A glutamine on one of the target's strands offers a binder both its side chain and its backbone, and the starting design hydrogen-bonds there from two helices. The target is large ribosomal subunit protein bL21 from Chloroflexus aggregans, and the design is a 94-residue minibinder.

Target sequence: MYAIIRDRGMQYRVEPGQVLTIDLLKAEPGSQIELGEVLLVGNGEQVKIGSPLVEGAVVRAEVLGEKKGEKIVVFRYRNKTRYRRRTGHRQRYTQIRISEIVA

Starting binder: DEEEKEEEKYDFLGALFMFFIEEDPELKKAYEEGDSSKIRKLLNKAIDKNDDKIKKQLKEYGITKDELKKAFNNEEMVSGLIEYLSEEQKRQQQ

All structures and changes in binding here are predictions, not measurements. Each candidate carries mutations in the binder and is compared with the parent, the best design so far.

Problem: Binder L16 grazes target I49, and E23 hydrogen-bonds to target Y2, both from helix 1. What do L16F and E23D do together?

Solution: Predicted affinity falls sharply, and the candidate cannot be placed reliably on the target. Crowding by phenylalanine or aspartate's shorter reach could be responsible.

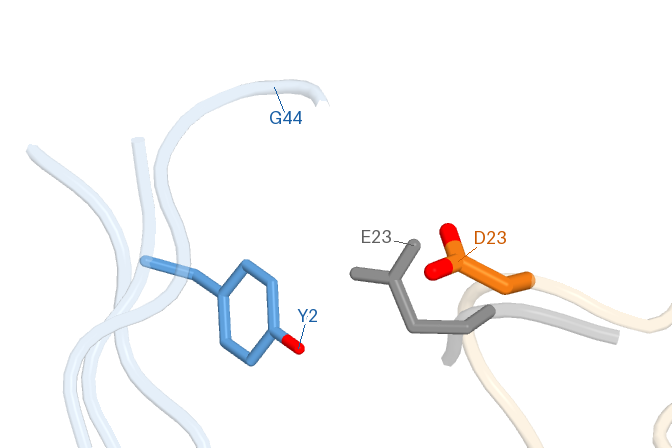
E23D, laid onto the parent's pose, is shown with target Y2 and G44, with the old side chain gray, the new orange and target residues blue. Dashes in these pictures mark polar contacts in a single prediction; a bond that most other predictions lack is treated as absent in the text.

Problem: In helix 3, binder E60 hydrogen-bonds to target S51, a loop residue. How does E60D fare?

Solution: It is computed to be favorable and becomes the parent. Aspartate keeps the bond and also packs against S51, while binder Q94 gains a hydrogen bond to the backbone of target E70. The shorter acid probably fits this loop more snugly.

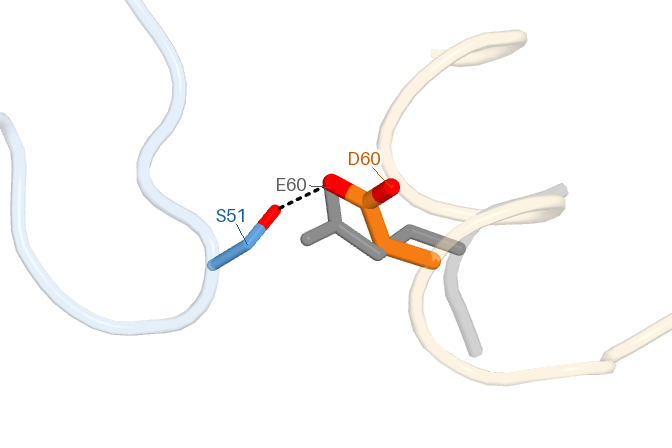
E60D is shown with target S51.

Problem: Next door, binder Y61 rests on target S51. What follows from Y61V?

Solution: The candidate underperforms badly in silico. Valine still touches S51, but distant binder residues lose contacts with target Y2, M10 and Y12. The tyrosine may help set how the whole binder sits.

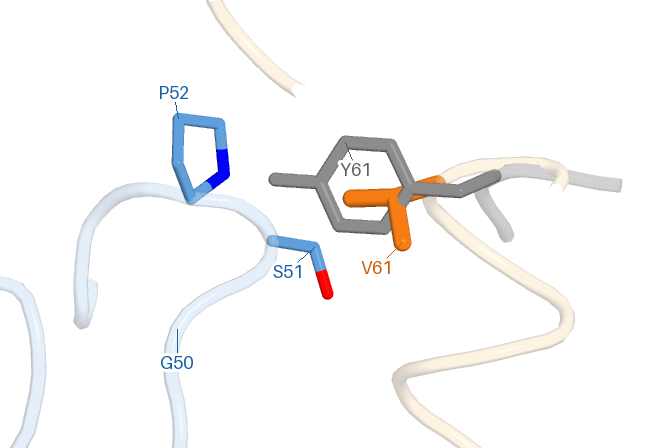
Y61V is shown with target G50, S51 and P52.

Problem: Binder F19, in helix 1, lies against target L40 and V47. What happens with F19N?

Solution: It is predicted to be severely damaging, leaving no dependable model of the complex. A small polar amide is probably a poor cover for these hydrophobic strand residues.

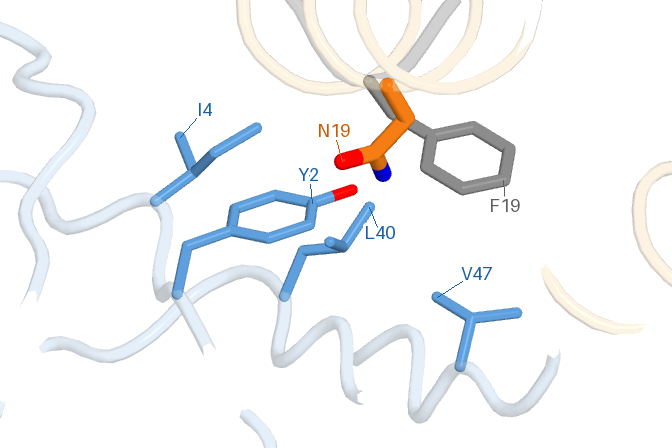
F19N, laid onto the parent's pose, is shown with target Y2, I4, L40 and V47.

Problem: Binder E22, in helix 1, packs against target Y2 and R13 and forms a salt bridge with the arginine. What does E22M change?

Solution: Predicted affinity falls. Methionine keeps the packing but cannot form the salt bridge, and binder E23 stops packing against target Y2. The charge appears to matter.

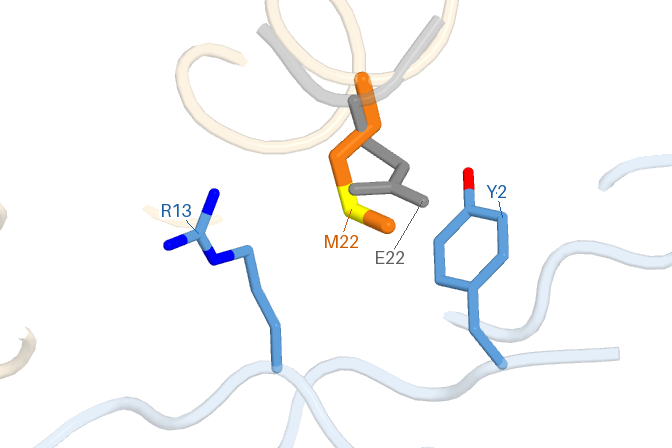
E22M is shown with target Y2 and R13.

Problem: Binder L81, in helix 5, makes no lasting contact with the target. What is the effect of L81M?

Solution: This candidate outperforms in silico and takes over as parent. Methionine makes no lasting contact either, and binder E88 and R91 lose some of theirs, including R91's salt bridge to target D23. The contacts do not explain the gain.

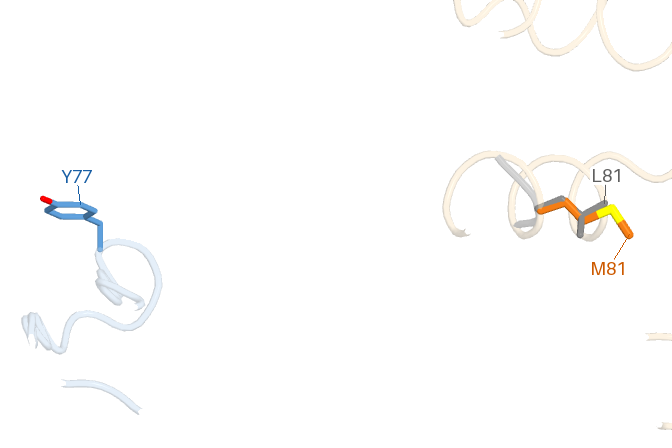
L81M is shown with target Y77.

Problem: Binder Y61 touches target S51, while Y84, in helix 5, packs against target M10 and hydrogen-bonds to the backbone of Q11. How do Y61W and Y84W fare together?

Solution: The pair is computed to be strongly unfavorable. W61 shifts to target P52, and W84 meets target Q11, F75 and Y77 but loses the backbone bond. New contacts evidently need not compensate for old ones, though either mutation could be at fault.

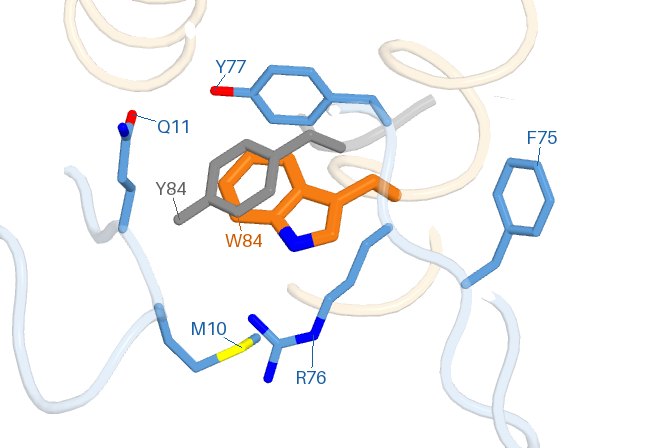
Y84W is shown with target M10, Q11, F75 and Y77.

Problem: In helix 1, binder Y10 brushes target Q11, while A15 hydrogen-bonds to Q11 through its backbone and packs against target L39. What comes of Y10W with A15F?

Solution: Predicted affinity drops steeply, and the binding arrangement becomes uncertain. A ring may not fit in the alanine's space, but the tryptophan's share is unknown.

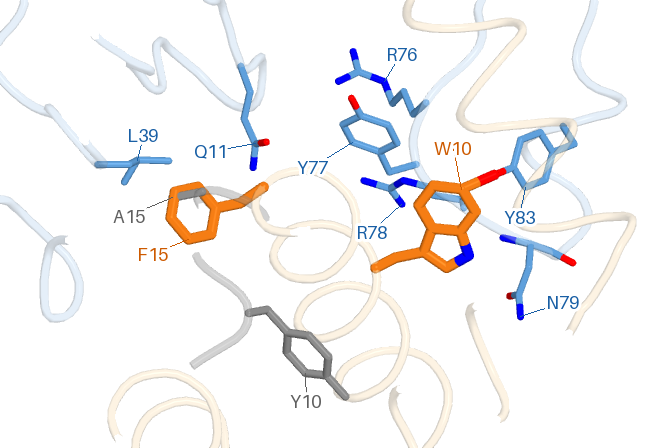
A15F and Y10W are shown with target Q11, L39, Y77 and nearby residues.

Problem: Binder E8, early in helix 1, leans on target P52. What does E8Q do?

Solution: It is predicted to be tolerated, with no clear gain, so the parent stays. Glutamine touches P52 too, suggesting that this contact needs no charge.

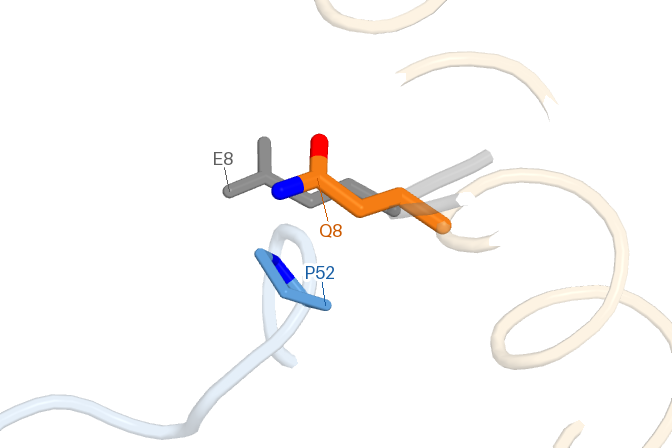
E8Q is shown with target P52.

Problem: Binder M18, in helix 1, packs against target I4 and Q11. Q57, in helix 3, packs against target I49 and hydrogen-bonds to its backbone and to S51. What about M18F with Q57L?

Solution: Together they are predicted to be very damaging, and no trustworthy complex emerges. Leucine cannot make glutamine's side-chain hydrogen bonds, and a rigid ring may fit less well than flexible methionine. Either could account for the loss.

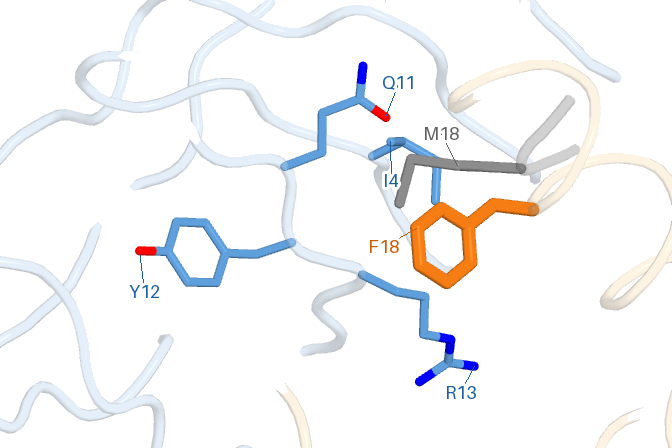
M18F is shown with target I4, Q11, Y12 and R13.

Problem: Binder Y61 contacts target S51, and R91, in helix 5, packs against and hydrogen-bonds to target Y93. What results from Y61S and R91G?

Solution: The candidate underperforms by a wide margin in silico, with its placement unresolved. Both mutations remove large side chains, and glycine may also loosen the helix. The loss agrees with the other replacements of Y61, without singling that position out.

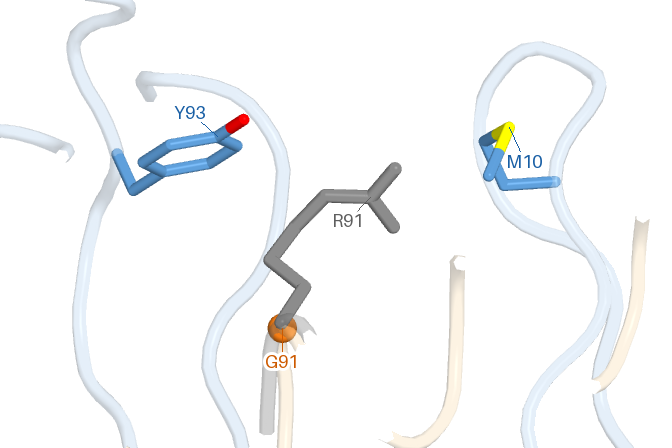
R91G, laid onto the parent's pose, is shown with target M10 and Y93.

Problem: In helix 1, binder E7 has no persistent target contact, and G14 only skims target Q11. How do E7R and G14L fare?

Solution: Predicted affinity rises, and both mutations pass into the new parent. Leucine packs against target Q11, which binder M18 now leaves. R7 stays off the target, while binder E8 gains a salt bridge to target R6. Leucine may fill a gap and steady the helix, but the credit cannot be divided.

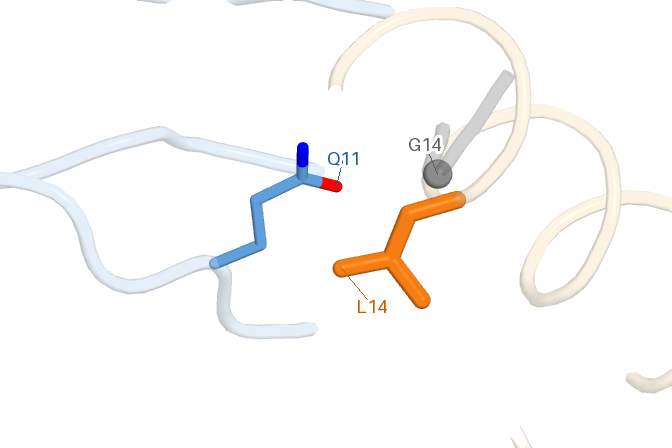
G14L is shown with target Q11.

Problem: Binder L14 now packs against target Q11, and E22 still touches target Y2 and pairs with R13. What do L14S and E22M do?

Solution: They are computed to be highly unfavorable. Serine trades packing for a hydrogen bond to Q11, methionine again forfeits the salt bridge, and binder M18 leaves target Y12 and R13. E22M alone cost less in an earlier parent, hinting that losing the leucine adds harm.

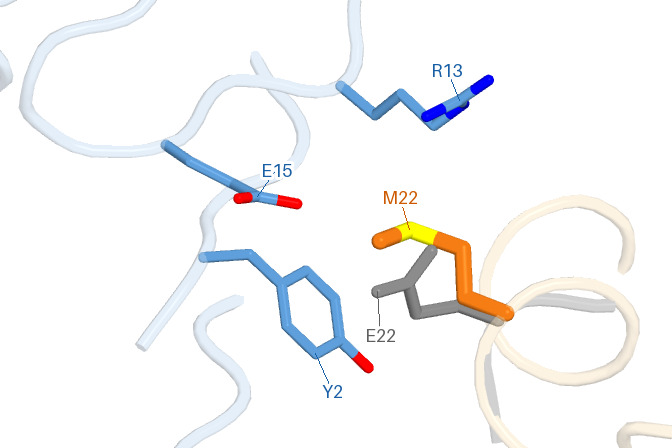
E22M is shown with target Y2, R13 and E15.

Problem: Binder A15 sits against target L39, its backbone bonded to target Q11. How does A15S compare?

Solution: Predicted affinity is essentially unchanged, and alanine is retained. Serine preserves both interactions, probably because it is nearly as small and the hydrogen bond comes from the backbone.

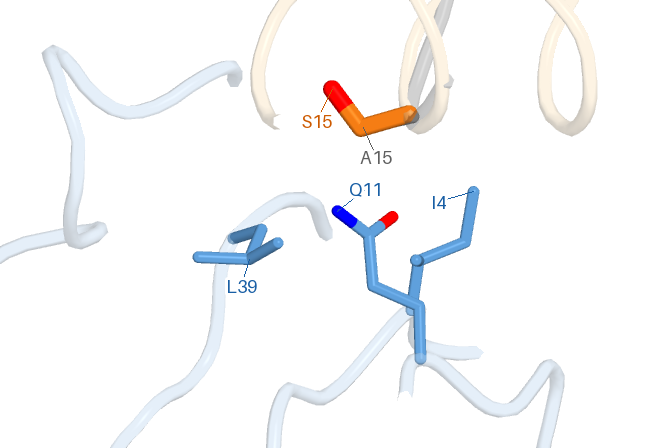
A15S is shown with target I4, Q11 and L39.

Problem: Binder E88, in helix 5, lies against target Y12. What is the effect of E88D?

Solution: The mutation is computed to be neutral and is not carried forward. Aspartate still reaches Y12, so the extra length seems dispensable.

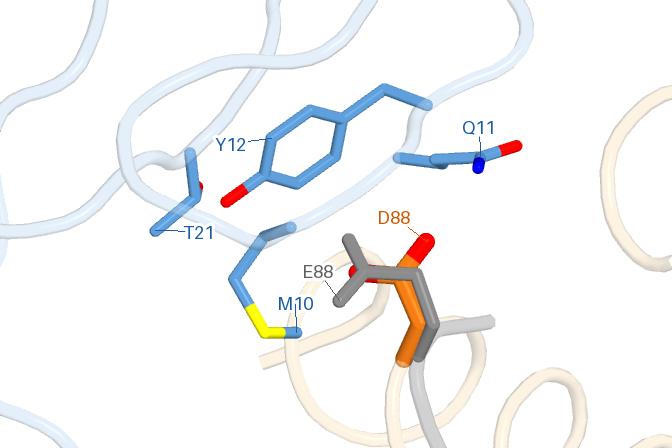
E88D is shown with target M10, Q11, Y12 and T21.

Problem: In helix 1, binder F12 lightly touches target I49, while E23 packs against and hydrogen-bonds to target Y2. What follows from F12M with E23L?

Solution: The candidate underperforms in silico. Methionine packs against target I49 and G50, while leucine abandons Y2 for target E45. Binder K53 leaves target V47 for a salt bridge with E45. Losing the bond to Y2 is a plausible cause, though neither mutation is tested alone.

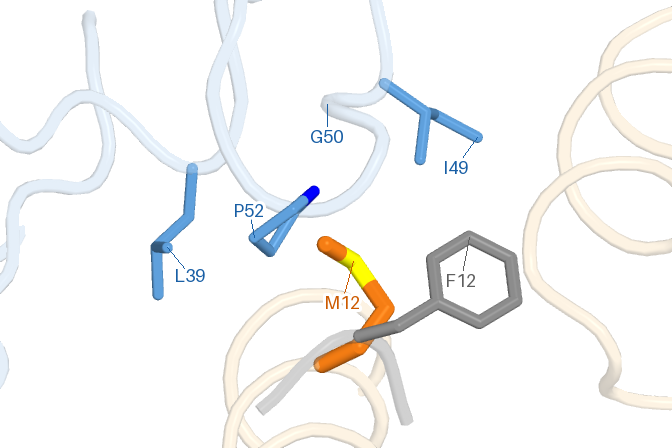
F12M is shown with target L39, I49, G50 and P52.

The best design carries E7R, G14L, E60D and L81M. It far outperforms the start in silico, and its interface is modelled with confidence.

Final binder: DEEEKEREKYDFLLALFMFFIEEDPELKKAYEEGDSSKIRKLLNKAIDKNDDKIKKQLKDYGITKDELKKAFNNEEMVSGMIEYLSEEQKRQQQ

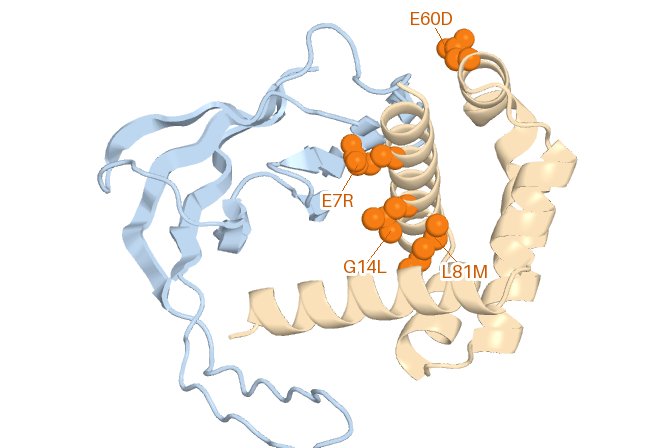
The final complex is shown with the target pale blue, the binder pale orange and the side chains that differ from the start as orange spheres.

Along binder helix 1, the predictions favor a large hydrophobic residue at 19 over target L40 and V47, and an acid at 22 facing target R13. Alanine or serine serves at 15, beside target L39 and Q11. Less certainly, since they change only in pairs, they favor leucine at 14 (introduced with arginine at 7), methionine at 18 over target I4, and glutamate at 23 against target Y2.

At the target loop around S51, they favor aspartate at binder 60 and tyrosine at 61, with glutamine at 57 probably useful for bonding to the backbone of target I49. In helix 5, the best design keeps Y84 bonded to the backbone of target Q11 and R91 against target Y93. Either acid serves at binder 88, and methionine is preferred at 81 for reasons unseen.

The predictions argue against a small polar residue at binder 19, a neutral one at 22 and replacing Y61. They also disfavor each tested combination that brings a bulkier aromatic side chain to the interface.